The target was a protein from Bacillales containing an L,D-transpeptidase catalytic domain. The site in question was built mostly from loops, with a few strand residues and a short helical stretch.

Target sequence: MFALLLIFLLPSGAHAASGQKLDSKYTRYAQFIVIDKSSNKLMYYEKGKLIKSFSVATGKKPSYTPEGLFKIHEKVKNRPYYKERIKGGDPRNPLGARWLGINVKINGKASYAYAIHGTNNPGSIGKYVSAGCIRMHNKDVIWLYDRVKMSTPVLIQK

Starting nanobody (VHH): QVQLQESGGGSVQAGGSLKLSCAASGRTISDYPIGWFRQAPGQDREFVATIMPLGSTDYADSVKGRFTISRDNAKNTGYLQMNSLKPEDTAVYYCAAIDPFGDPYTGDYAYWGQGTQVTVSS

Modelled complex:
Amino acid sequence: MFALLLIFLLPSGAHAASGQKLDSKYTRYAQFIVIDKSSNKLMYYEKGKLIKSFSVATGKKPSYTPEGLFKIHEKVKNRPYYKERIKGGDPRNPLGARWLGINVKINGKASYAYAIHGTNNPGSIGKYVSAGCIRMHNKDVIWLYDRVKMSTPVLIQK
Amino acid sequence: QVQLQESGGGSVQAGGSLKLSCAASGRTISDYPIGWFRQAPGQDREFVATIMPLGSTDYADSVKGRFTISRDNAKNTGYLQMNSLKPEDTAVYYCAAIDPFGDPYTGDYAYWGQGTQVTVSS
């Protein structure tokens, strides 16, 4: 029974920073990520405090990027794009500098195909373009990767 | 490595139906979007339909209401049911398994099948 409706989601417009307040039921986590599909923003929190916000790209339609509470379950630096034999770190690599896999469930099993990752197409950031993954500018995903631990929760909403 | 093989193409008169299959081997594709594309002689390859791993679908306007994409993850296979076929549907039809970081409408970063011919005569 998840009777979690009790909320005072904040009054909008009180402060720019306070307009991104993490829901109180998530403030117990040392690290927490929220991806807001409607604004194409990723917000990173430590102990309920917003540390940094980033622009992202998400799925071409809202349903392409699954909603829910997930976890980081894979971290890869400079992941090669094996299908085209493009080395990790190569500017042509569509995965960019970092891969933060999220545990989207497909038929009851965690998939390793979905991630927050970098890009070779920075012009796509802020847009709805993918078949489900979340893209970030390479500098931003590097910053996030260097801080985020395995199992950090990721809420994808809207 | 993923290998995709289309089947079910052939010749049919206008108004007829065909069901295409796309069988994957080498590894499972259950977490990949599946797409169908087509290419008529002298034309660019064009998007026909896509289905996401979680079931969401989309179609080109020219085929909406006539074509239905589906998938059977237990058989590692995608399908395209084509009804009310028109001569304009004549093309080679290609199946694609698309990475979730890619673009399902262009097939960027997809594994591609070899194609199957569909011919619709008046």

The structures were predicted, and every effect on binding was judged from a model's assessment of the interface, with nothing measured. Numbering is sequential along each chain and follows no antibody scheme.

At the start, the binder's CDR3 laid its backbone along target A131, G132 and C133, and set F101 among target Y81, P94, L95, H117 and C133. CDR2 covered target K61, S63, Y64, P66 and I106, while CDR1 reached I106 and S111. Each variant was made by mutating the running best, initially this nanobody.

The first variant, S56G with Y109R, ranked far lower than the start. Binder S56 had hydrogen-bonded to target S63 and leaned on Y64, while binder Y109 had rested on target Y81 and P94. The mutations removed a hydroxyl and swapped an aromatic ring for a flexible cation, but the complex was too uncertain to show any new contacts.

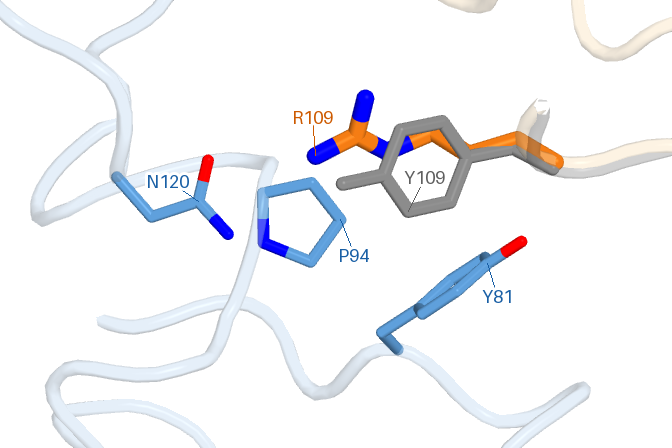
Y109R laid onto the earlier pose beside target Y81 and P94, with the old side chain gray, the new one orange and target residues blue. Dashes in these pictures mark polar contacts in a single prediction; only those that persist from model to model count as bonds in the text.

Combining M52F, Y109N and A110L also made binding much less likely, by the model, and gave no reliable pose. The original residues had met target Y64, the Y81/P94 pair and K83, respectively. Phenylalanine may have crowded Y64, or asparagine may have covered too little of the surface under the old tyrosine.

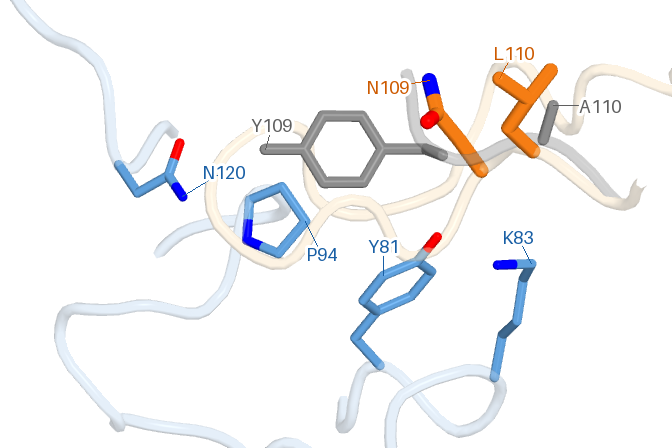
Y109N and A110L laid onto the earlier pose, with target Y81, K83 and P94.

D31S with G102D ranked far below the start. Binder D31 had hydrogen-bonded to target S111, and G102 had paired its backbone with target A131. The model could not place this variant confidently, so a cost from shortening residue 31 or putting a carboxylate near that backbone pairing was only conjecture.

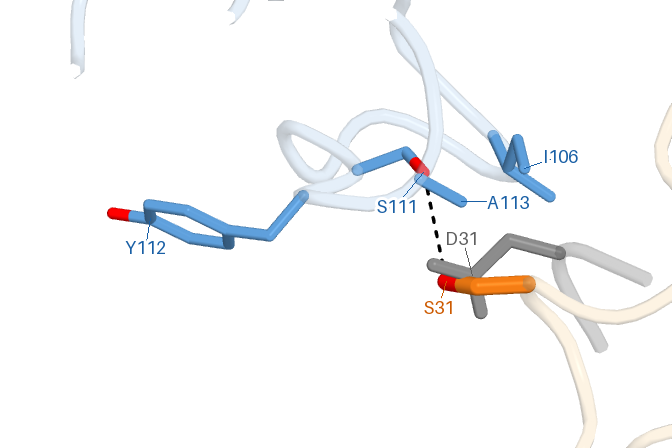
D31S with target I106, S111, Y112 and A113.

The variant carrying S56G, G102L and Y109R ranked higher than the start and became the running best. Binder G56 only grazed target S63 and Y64. R109 left the tyrosine's contacts to lie against target E84, with a backbone hydrogen bond to K83. L102 gave up the glycine's bond to target A131 and settled against P94. Elsewhere, binder M52 gained target A131 and L54 gained Y114, while binder P53 and P100 lost contacts.

Only G102L separated this design from the first variant, so in this background the leucine made the difference. Its nonpolar contact with the proline ring, for which aspartate would be poorly suited, was a plausible reason. All three mutations were carried forward.

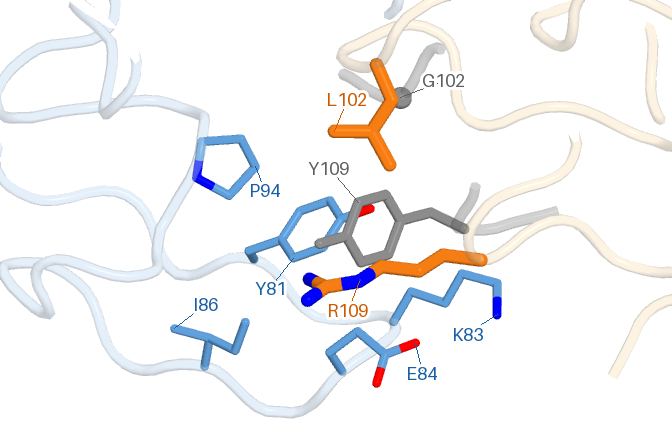
Y109R and G102L near target Y81, K83, E84 and P94, with the old binder laid onto the new pose.

D31R with F101S ranked far lower than the new running best. Binder D31 had hydrogen-bonded to target S111 and the Y112 backbone, and F101 had nestled among target L95, W99, A113 and C133. The binder shifted, neither new residue held a lasting contact, and its bonds to target K61 and Y81 disappeared. Serine probably could not fill that largely hydrophobic pocket, although the charge reversal at 31 may have contributed.

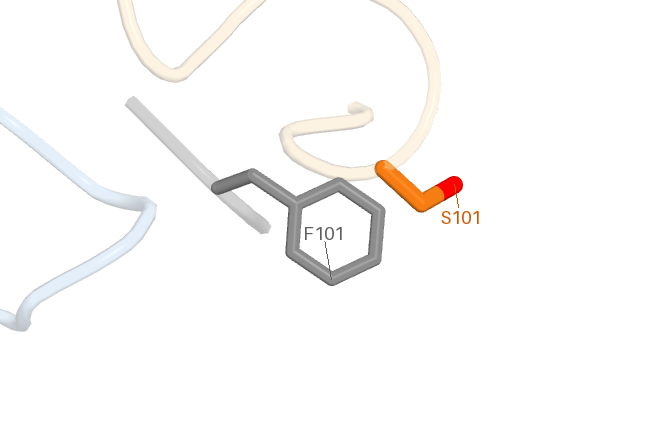
F101S with the old binder laid onto the new pose and no target residue near enough to draw.

With G56N and Y111H, the model judged binding far less likely and found no convincing pose. Asparagine added bulk where glycine had skimmed target S63 and Y64. Histidine offered target K83 a smaller ring than the tyrosine that had lain against it. Either could have been responsible.

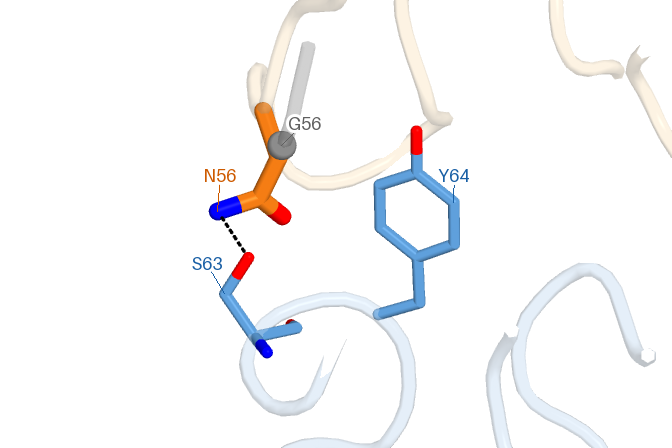
G56N beside target S63 and Y64.

The CDR2 mutations P53L, L54Y and T57S together dropped the ranking steeply. Binder L54 had fitted against target P66, I106 and Y114, with P53 at the edge of that patch and T57 making a backbone hydrogen bond to target K61. No trustworthy complex emerged. The patch may have needed leucine's shape, or the loop may have needed proline's rigidity.

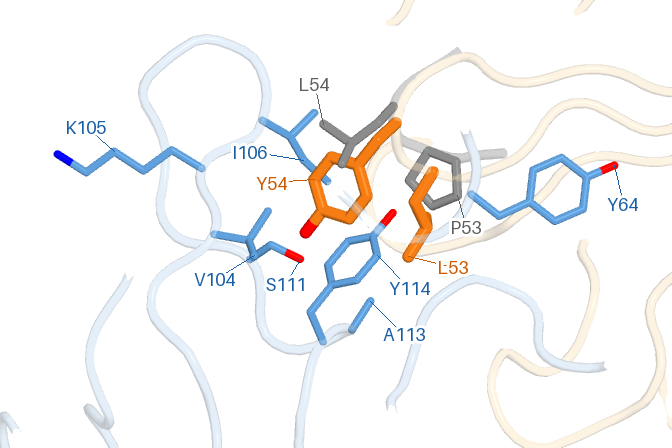
L54Y and P53L laid onto the earlier pose, with target Y64, I106 and Y114.

P104S with Y111F also ranked far lower, leaving the binder's placement uncertain. Binder P104 had sat on target S130 and A131, and serine would be both more polar and more flexible there. Phenylalanine kept the ring that had met target K83, but the loss of its hydroxyl could not be excluded as a cause.

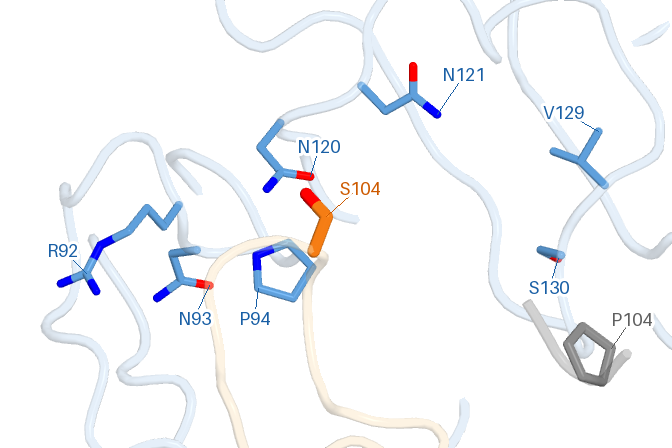
P104S laid onto the earlier pose, near target R92, P94, V129 and S130.

Pairing S30G with Y105R gave a design much less likely to bind, by the model. Binder S30 had hardly reached target I106, whereas Y105 had lain against target K60 and Y64 and hydrogen-bonded to the latter. Arginine would bring positive charge beside target K60 and K61, though there was no dependable pose to confirm repulsion.

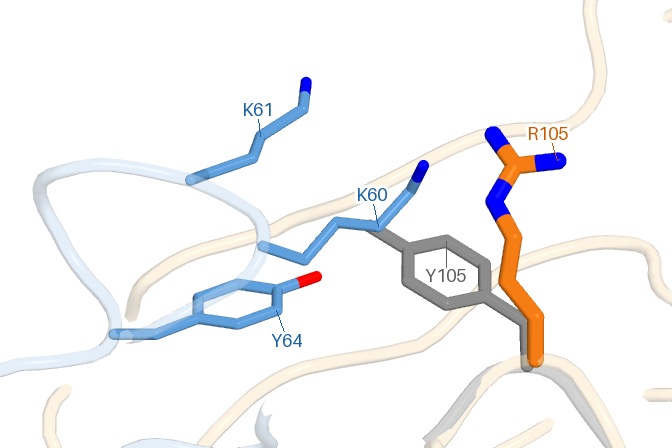
Y105R with target K60, K61 and Y64.

D99R, A110G and Y111L together ranked far below the running best. Binder D99 had hydrogen-bonded to target Y81, while Y111 and, marginally, A110 had touched target K83. The variant reversed a charge, freed the backbone and removed a ring all at once, and its uncertain structure did not separate these effects.

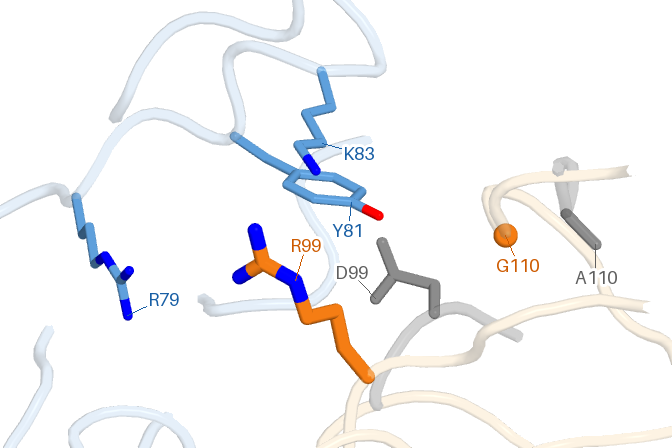
D99R and A110G with target R79, Y81 and K83.

The ranking fell just as clearly with P53E and L54I, again by a large margin and without a settled pose. Glutamate put a charge where proline had brushed target I106 and Y114. Isoleucine stayed hydrophobic but branched closer to the backbone, which might have spoiled the fit against target P66 and I106.

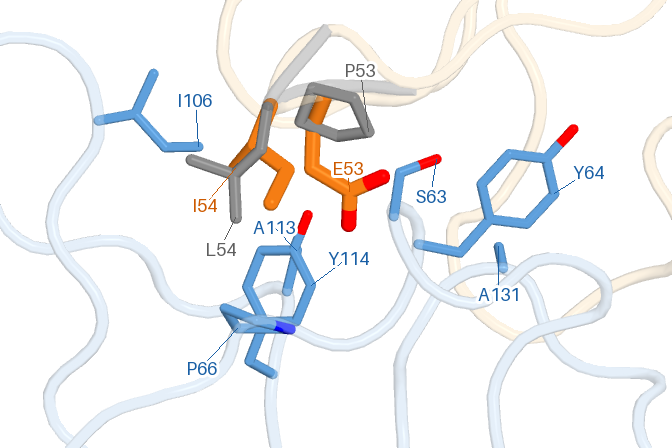
L54I and P53E laid onto the earlier pose, with target P66, I106 and Y114.

D99E with P100L ranked higher, and both mutations joined the running best. Binder E99 lost the aspartate's hydrogen bond to target Y81 and only grazed A131. Where proline had touched target A113, L100 spread over A113, Y114 and A131, and its backbone bonded to those of A131, G132 and C133. Binder F101 regained target H117 and its backbone bond to R135, while binder D31 and L54 shed some contacts. Leucine's larger side chain and free backbone NH may have seated the loop better, but its effect was not isolated from that of D99E.

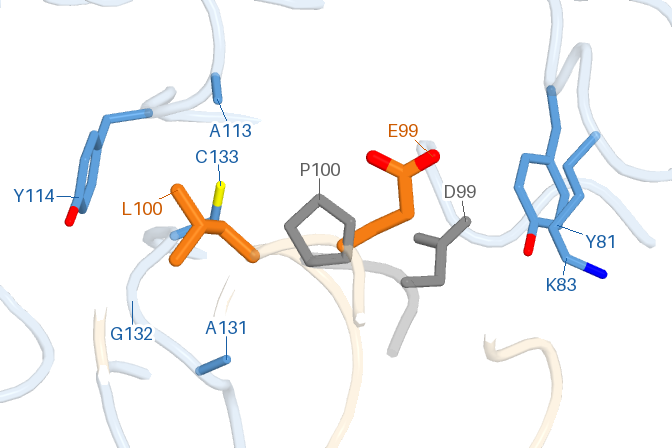
P100L and D99E with target Y81, A113, Y114 and A131 to C133.

L100P with Y105F ranked far lower than this running best and could not be docked with confidence. The mutations removed the leucine's side chain and the hydroxyl available for bonding to target Y64. Proline at 100 had been tolerated earlier, which cast suspicion on Y105F, but those designs had D99, so the comparison was imperfect.

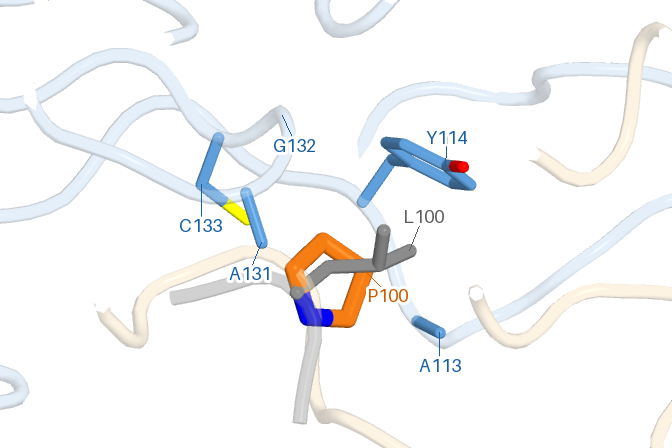
L100P with target A113, Y114 and A131 to C133.

By the model, D58N, L100D and R109Q made binding far less likely. In the running best, binder D58 and R109 had formed salt bridges with target K61 and E84, which neutral amides could not preserve. Aspartate at 100 also brought charge to a mostly nonpolar surface. Without a credible pose, all three remained suspects.

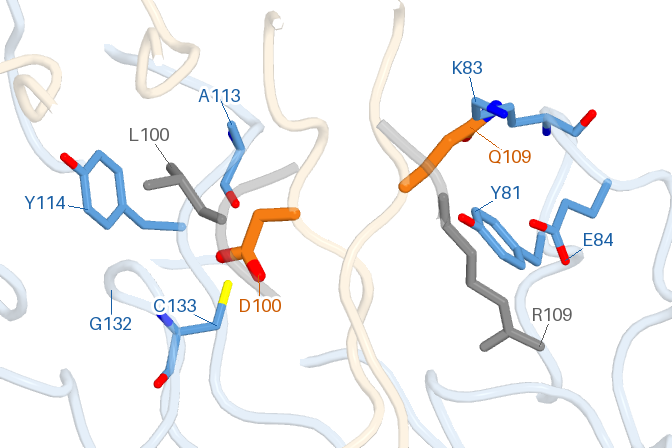
R109Q and L100D laid onto the earlier pose, with target Y81, E84, A113 and Y114.

The combination of L54Y, G56L and F101L ranked far lower and yielded no well-defined complex. It enlarged the residue on target P66 and I106, added bulk beside target S63 and Y64, and took the aromatic ring from the pocket around target L95 and H117. Crowding at CDR2 and an underfilled pocket were both plausible.

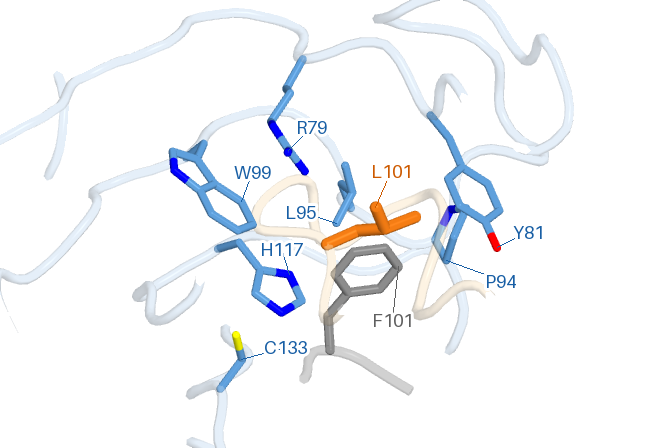
F101L laid onto the earlier pose, with target Y81, P94, L95, W99, H117 and C133.

The best design overall carried S56G, D99E, P100L, G102L and Y109R. It ranked far higher than the start, and its interface was predicted with confidence.

Final sequence: QVQLQESGGGSVQAGGSLKLSCAASGRTISDYPIGWFRQAPGQDREFVATIMPLGGTDYADSVKGRFTISRDNAKNTGYLQMNSLKPEDTAVYYCAAIELFLDPYTGDRAYWGQGTQVTVSS

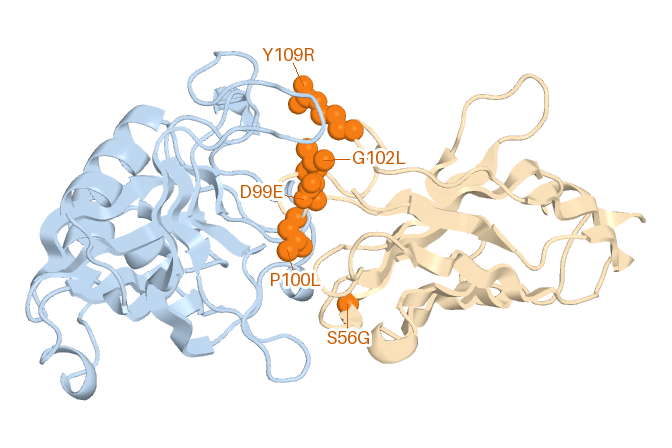
The whole final complex, with the target pale blue, the binder pale orange and side chains that differ from the start as orange spheres.

The predictions favored a hydrophobic CDR3 tip with its backbone paired to target A131 through C133. That meant leucine at binder position 100, phenylalanine at 101 in the pocket, and leucine at 102. The last had the cleanest evidence, although its final contact was a backbone bond to target A131, so packing on P94 did not fully explain it.

Around that core, the favored binder had tyrosine at 105 on target K60 and Y64, tyrosine at 111 on K83, and nonpolar M52, P53 and L54 across target Y64, P66 and I106. Binder D31 hydrogen-bonded to target S111, while D58 and R109 complemented target K61 and E84. Because mutations came in groups, the warnings were tentative, but the predictions disfavored designs with acidic residues at 100 or 102, smaller side chains at 101, added bulk at 56, or replacements for P53, L54, Y105 and Y111.